Q: A tryptophan sits on a proline-rich loop at this site. What protein does it belong to?

A: The target, a CbiX/SirB N-terminal domain-containing protein from Accumulibacter sp. All structures and outcomes discussed here are computed predictions, not measurements.

Q: The target sequence is: MWSIQRQRSPPWPSADEIVATLWLSTAAYAGRTAQALRVSGHLAEGTVSDSASRLTAPRALVLFAHGARDPEWAQPLRRVRAAILATSPELQVELAFLEFMQPDLATCVDRLLAGGCRQVIVLPMFLAQGGHLKRDVPLLVGELQRRYPLVRFDLATAIGEAPEVVQAMASHALALLERCR

The starting design, a 67-residue helical minibinder, is: MSLDEQLEATKRQGHVIVHKAFALALSEDGDRKEELRRELREDRAKYKRMVRDLLRRAEEERRRQAQ

Structure prediction before any mutation:
Amino acid sequence: MWSIQRQRSPPWPSADEIVATLWLSTAAYAGRTAQALRVSGHLAEGTVSDSASRLTAPRALVLFAHGARDPEWAQPLRRVRAAILATSPELQVELAFLEFMQPDLATCVDRLLAGGCRQVIVLPMFLAQGGHLKRDVPLLVGELQRRYPLVRFDLATAIGEAPEVVQAMASHALALLERCR
Amino acid sequence: MSLDEQLEATKRQGHVIVHKAFALALSEDGDRKEELRRELREDRAKYKRMVRDLLRRAEEERRRQAQ
């Protein structure tokens, strides 16, 4: 009842309610950040370890793709995510998009950090780095690094340049030649 | 931009400020501390504008919906 009683109505909340919402969001984020710093040993009194719950710095993999207006465009990426989780269900793996689809990278990262993540590995889901994409993706990640100086961001090269991926594509192409004669 | 999206963007700016405030508190490097102080002043000024804009737009929408 209590949580449902505050169901959002068609008029937007008052100024005081909005300010309270912002304050609560900031306070919750501050609390999680302080806890993560205590676990990593950065805070002098940071032994929540007394609770027998010592968090390792959680990390996440972001499969970062261009996006498209057609929602079916992302299905291969969802299959990659599912395949990773089928092998390692404890991992945190998310999709983010440069254009046309939600969430964008900034939104995805903020959600991960709000959930306690402190290392974000960005894997660009492109065949190649491309000229302008070589600029756009590092700039986006660089901006995130400036926003969140206590978070480790690792930007991988485009997945299509990984030797294992190149070999898989070549093997698939050879199999196709065999099937089609 | 929707009001919901604007609210979420404002929350994110608050999170950036918190993160840099922790980084400032933990920094041992005087030059790095001064840089963080400057960035925080700019980020807080931006946050104040975002909050003001959000409140103004939300009040306009509340009045429109009340008719």

What does arginine in place of Gln65, on the binder's second helix, do?

A: Predicted binding is essentially unchanged. Glutamine hydrogen-bonds to the target backbone at Pro10 and Trp12, whereas arginine just rests against Trp12, so those bonds seem dispensable. Gln65 stays.

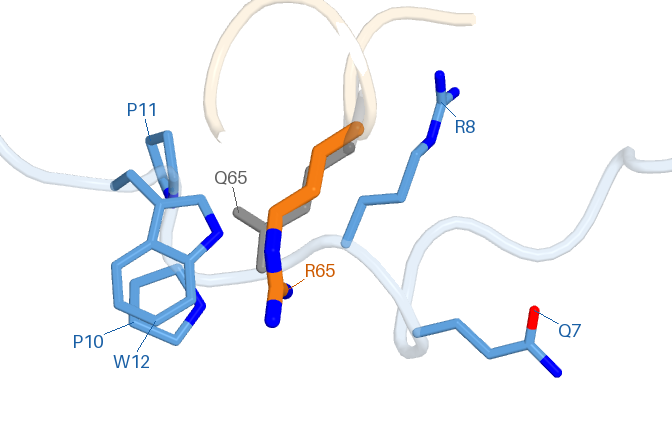
Arginine in place of Gln65 near target Pro10, Pro11 and Trp12, with the old side chain gray, the new one orange and target residues blue. In every panel, a dashed line is a polar contact in that particular model; a bond that most other predictions lack is treated as absent in the text.

Q: And aspartate in place of His19 with isoleucine in place of Phe22, on the first helix?

A: This candidate ranks about the same and is not kept. Histidine's contacts with target Tyr148, Leu150 and Val151 give way to an aspartate hydrogen bond with Tyr29. Isoleucine keeps target Thr33 and reaches Val48, but leaves Ala30, Ala34 and Leu37. Gains and losses may cancel.

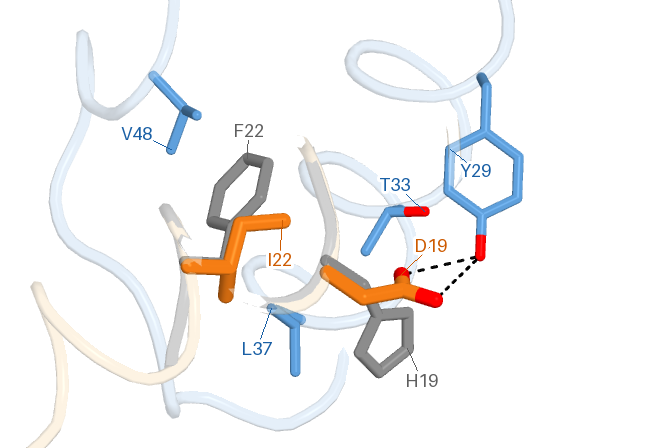
Aspartate in place of His19 and isoleucine in place of Phe22, with target Tyr29, Thr33, Leu37 and Val48.

Q: What about glutamate in place of His19 and leucine in place of Ala25, further along that helix?

A: Predicted binding is improved, making this the best design so far. The binder shifts, and glutamate trades histidine's contacts for a hydrogen bond to target Tyr29. Leucine reaches target Val48, where alanine had no steady partner. Either substitution could be responsible.

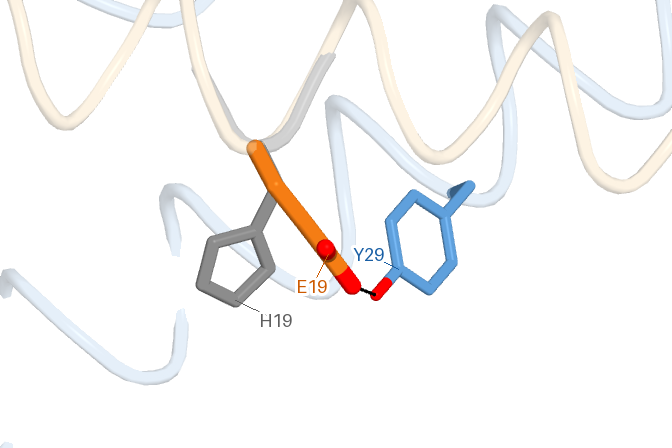
Glutamate in place of His19, beside target Tyr29.

Q: Serine in place of His15, on the first helix?

A: It ranks worse, so histidine stays. Both touch target Tyr29, but only histidine hydrogen-bonds to Ser25. Serine is probably too short to do both.

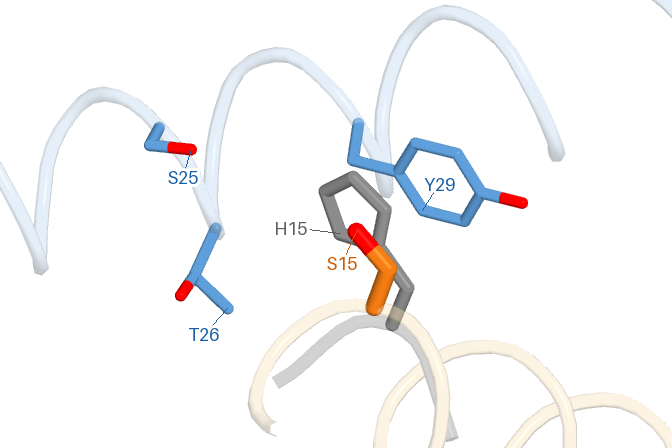
Serine in place of His15, near target Ser25, Thr26 and Tyr29.

Q: How do tryptophan in place of Arg12 and alanine in place of Val16 fare on the same helix?

A: Predicted binding is much stronger, and both are carried forward. Neither old residue has a steady contact in the preceding design. Now tryptophan lies against target Thr107, Asp110 and Arg111, and alanine against Arg147 and Tyr148. The binder repositions, its Gln13 hydrogen-bonding to target Arg147 and its Glu19 forming a salt bridge with Arg118. A broad ring beside a small neighbor may let the helix settle closer, though this candidate cannot separate their effects.

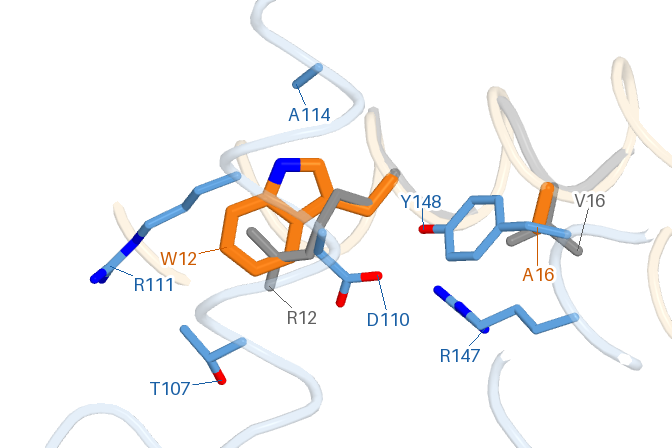
Tryptophan in place of Arg12 and alanine in place of Val16, with target Thr107, Asp110, Arg111, Arg147 and Tyr148.

Q: Near the binder's N-terminus, what about asparagine in place of Leu3 and tryptophan in place of Leu7?

A: The pair is expected to hurt and is dropped. Asparagine keeps leucine's contact with target Trp12 and adds Trp2. Tryptophan swaps a light touch on target Leu22 for Met1, Trp2, Ile18 and Thr21. However, binder Asp4, Arg62 and Gln65 lose contacts with the target's Trp12 loop, suggesting that the added bulk disturbs it.

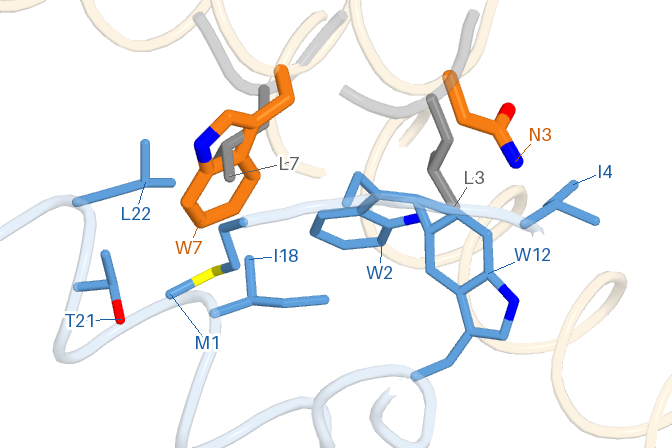
Asparagine in place of Leu3 and tryptophan in place of Leu7, near target Trp2, Trp12, Ile18 and Thr21.

Q: On the second helix, asparagine in place of Tyr47 and glutamine in place of Arg62?

A: Predicted binding is much weaker, so neither is kept. Tyrosine grazes target Leu22 and Thr26, while asparagine has no lasting contact. Glutamine retains arginine's hydrogen bond to the target's Pro13 backbone but loses the packing along Trp12 to Ser14. Binder Trp12, Gln13 and Glu19 also lose contacts, so the whole binder may sit less well.

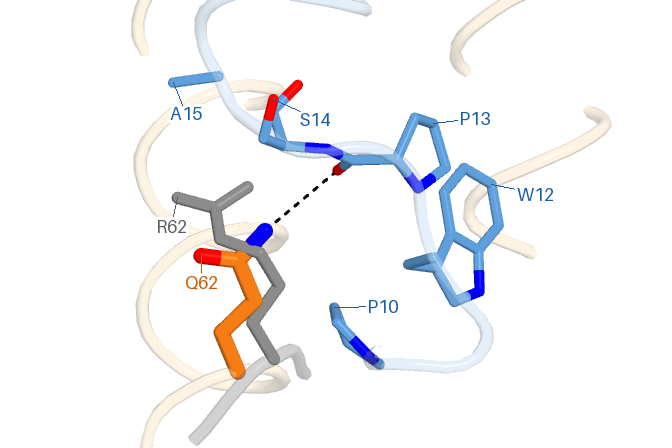
Glutamine in place of Arg62, beside target Trp12, Pro13 and Ser14.

Q: And tyrosine in place of Arg32 with phenylalanine in place of Arg62, also on that helix?

A: Predicted binding is about level, and both arginines stay. Either residue at 32 only brushes target Pro149. Phenylalanine gives up all of Arg62's loop contacts, so these seem inessential. That hints that losing Tyr47 matters more in the previous candidate, though it is never tested alone.

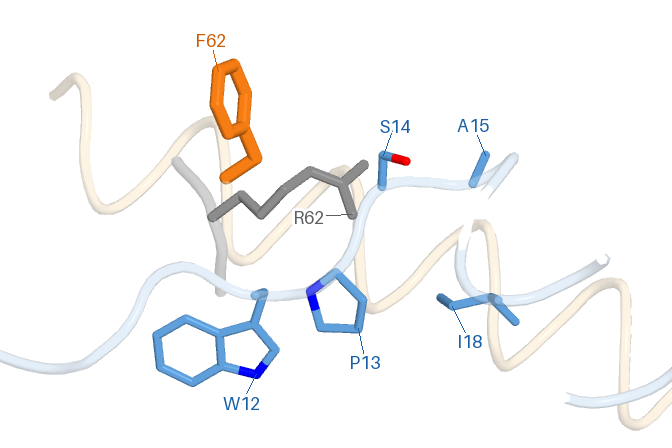
Phenylalanine in place of Arg62, near target Trp12, Pro13 and Ser14.

Q: What does arginine in place of the binder's Glu19 do?

A: It ranks far worse, and glutamate stays. The hydrogen bond to target Tyr29 survives, but the Arg118 salt bridge, Tyr148 contact and Leu150 backbone bond disappear. The binder shifts and its Trp12 loses its packing. Repulsion from target Arg118 is a plausible cause.

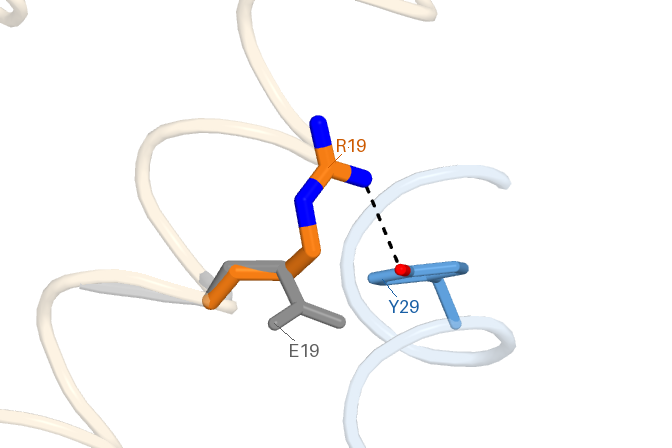
Arginine in place of Glu19, beside target Tyr29.

Q: Leucine in place of Glu39, on the second helix?

A: This is expected to be a stronger binder and becomes the best design so far. Neither residue steadily touches the target, so direct contact cannot explain it. Elsewhere, binder Glu19 gains packing with target Pro149 and Leu150, and binder Lys20 hydrogen-bonds to the Arg147 backbone. Leucine may steady the binder's fold.

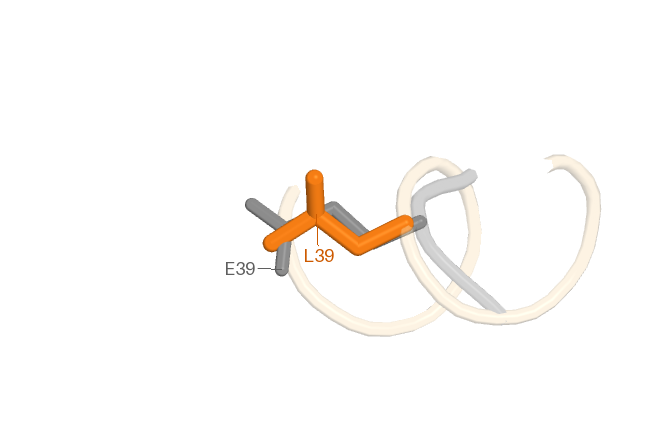
Leucine in place of Glu39, with no target residue close enough to draw.

Q: How about isoleucine in place of the binder's Trp12?

A: Predicted binding is sharply reduced, so tryptophan stays. Of target Thr107, Asp110 and Arg111, isoleucine reaches only Asp110. Hydrophobicity alone seems insufficient without the broad ring.

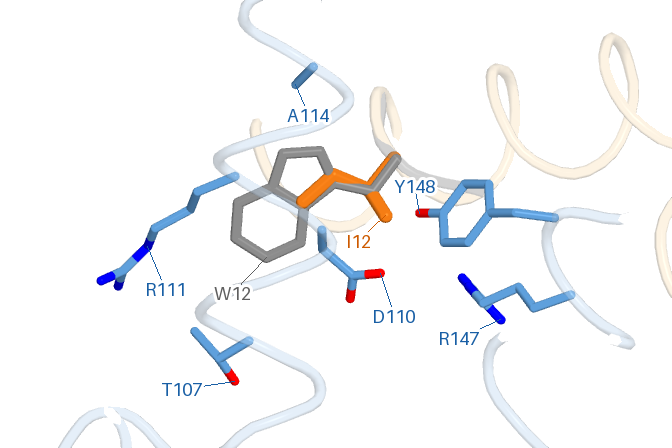
Isoleucine in place of binder Trp12, near target Thr107, Asp110 and Arg111.

Q: On the first helix, aspartate in place of both Glu19 and Ala23?

A: The candidate ranks much worse and is set aside. Asp19 keeps target Tyr29 but loses Arg118 and the Tyr148 to Leu150 stretch, perhaps for lack of reach. Asp23 loses alanine's packing against target Pro149 and Leu150, nonpolar partners ill suited to a charge. Both may contribute.

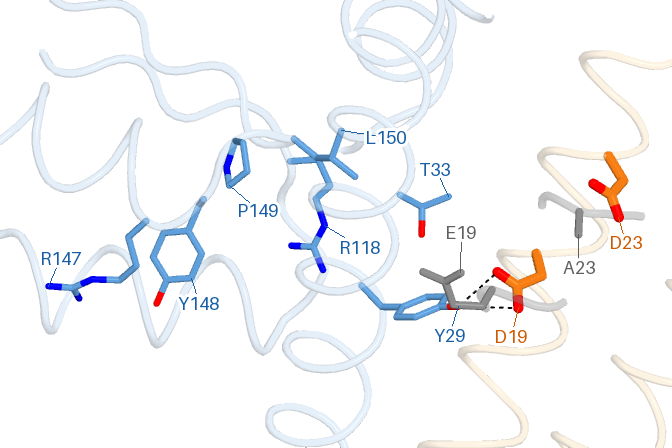
Aspartate in place of Glu19 and Ala23, with target Tyr29, Arg118, Pro149 and Leu150.

Q: Lysine in place of Glu61, late in the second helix?

A: Predicted binding is effectively unchanged, and Glu61 remains. Both lean on target Trp12, presumably through their carbon chains, so charge seems unimportant here.

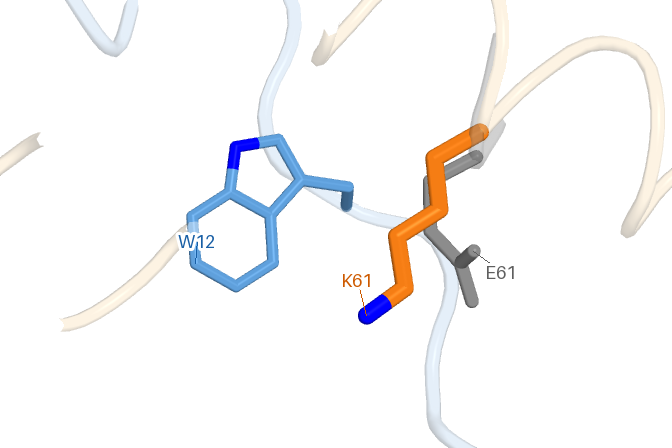
Lysine in place of Glu61, beside target Trp12.

Q: What about arginine in place of Glu19 together with asparagine in place of Lys20?

A: Predicted binding is far weaker, and both are discarded. The binder moves, and arginine again keeps only target Tyr29. Asparagine loses lysine's contacts with target Pro149 and the Arg147 backbone. Arginine alone is already costly in the predictions, so asparagine's share is unclear.

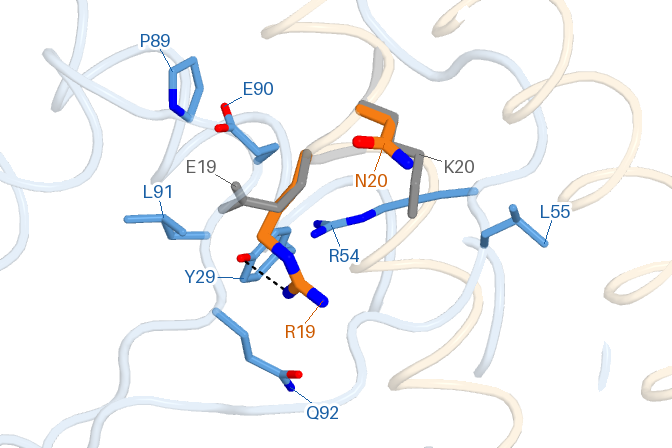
Arginine in place of Glu19 and asparagine in place of Lys20, with target Tyr29, Arg54 and Leu55 among the residues drawn.

Q: And asparagine in place of Glu19 with alanine in place of Phe22?

A: This ranks worse and is not adopted. Asparagine holds target Tyr148 to Leu150 but loses Tyr29 and the Arg118 salt bridge. Alanine merely skims target Thr33 and Leu150, where phenylalanine also covers Ala30, Ala34 and Leu37. Lost charge and lost bulk could each matter.

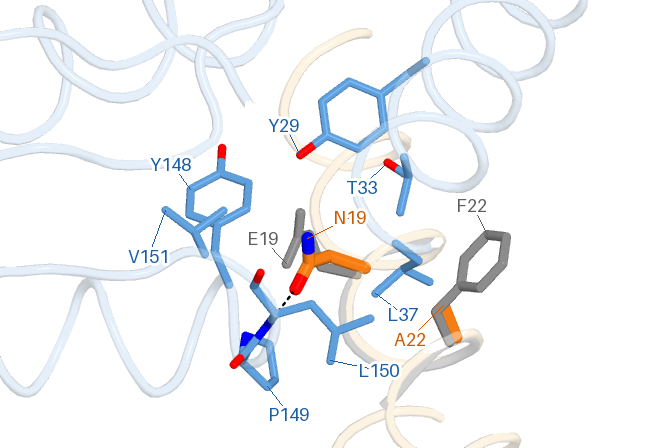
Asparagine in place of Glu19 and alanine in place of Phe22, with target Tyr29, Thr33, Leu37 and Leu150.

Q: What happens with arginine in place of the binder's Trp12, as in the starting design?

A: It is expected to be a much weaker binder, so tryptophan stays. Arginine hydrogen-bonds to target Thr107 and touches Asp110 but loses Arg111, while binder Gln13 loses its bond to target Arg147. This single reversal supports a major role for the tryptophan itself.

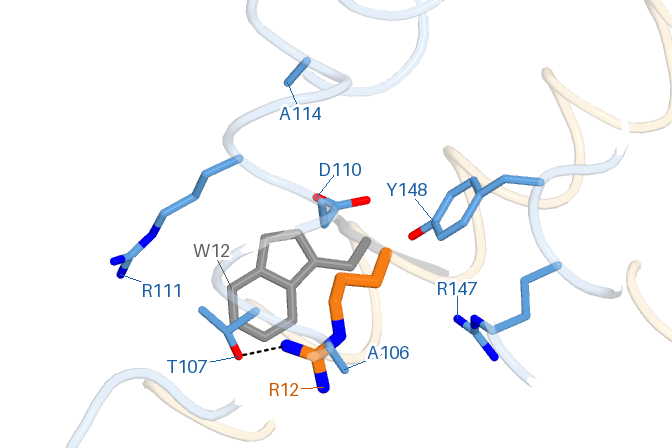
Arginine in place of binder Trp12, near target Thr107, Asp110 and Arg111.

Q: Which design is best overall?

A: The one combining Trp12, Ala16, Glu19, Leu25 and Leu39. It ranks far better than the start, with a confidently predicted interface.

Its sequence is: MSLDEQLEATKWQGHAIVEKAFALLLSEDGDRKEELRRLLREDRAKYKRMVRDLLRRAEEERRRQAQ

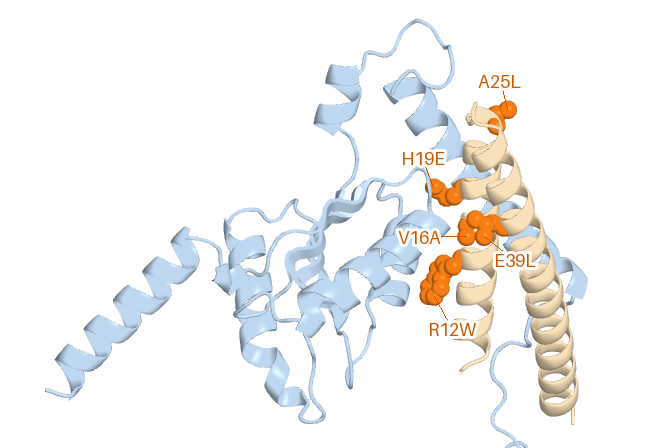
The final complex, with the target pale blue, the binder pale orange and side chains that differ from the start as orange spheres.

Q: What does this target want from a binder?

A: The predictions favor a first helix with tryptophan at 12 against target Thr107, Asp110 and Arg111, histidine at 15 bonding to Ser25, and glutamate at 19 linking Tyr29, Arg118 and the Leu150 backbone. Less certainly, they favor alanine at 16 and 23, close to target Arg147 through Leu150, and a sizable hydrophobic residue at 22.

On the second helix, leucine at 39 is expected to help indirectly and Tyr47 may be worth keeping, while 61 and 65 tolerate the substitutions tried.

The predictions argue against isoleucine or arginine at 12, serine at 15 and arginine at 19. Paired substitutions also suggest caution with shorter side chains at 19, charge at 23 and extra bulk at 7.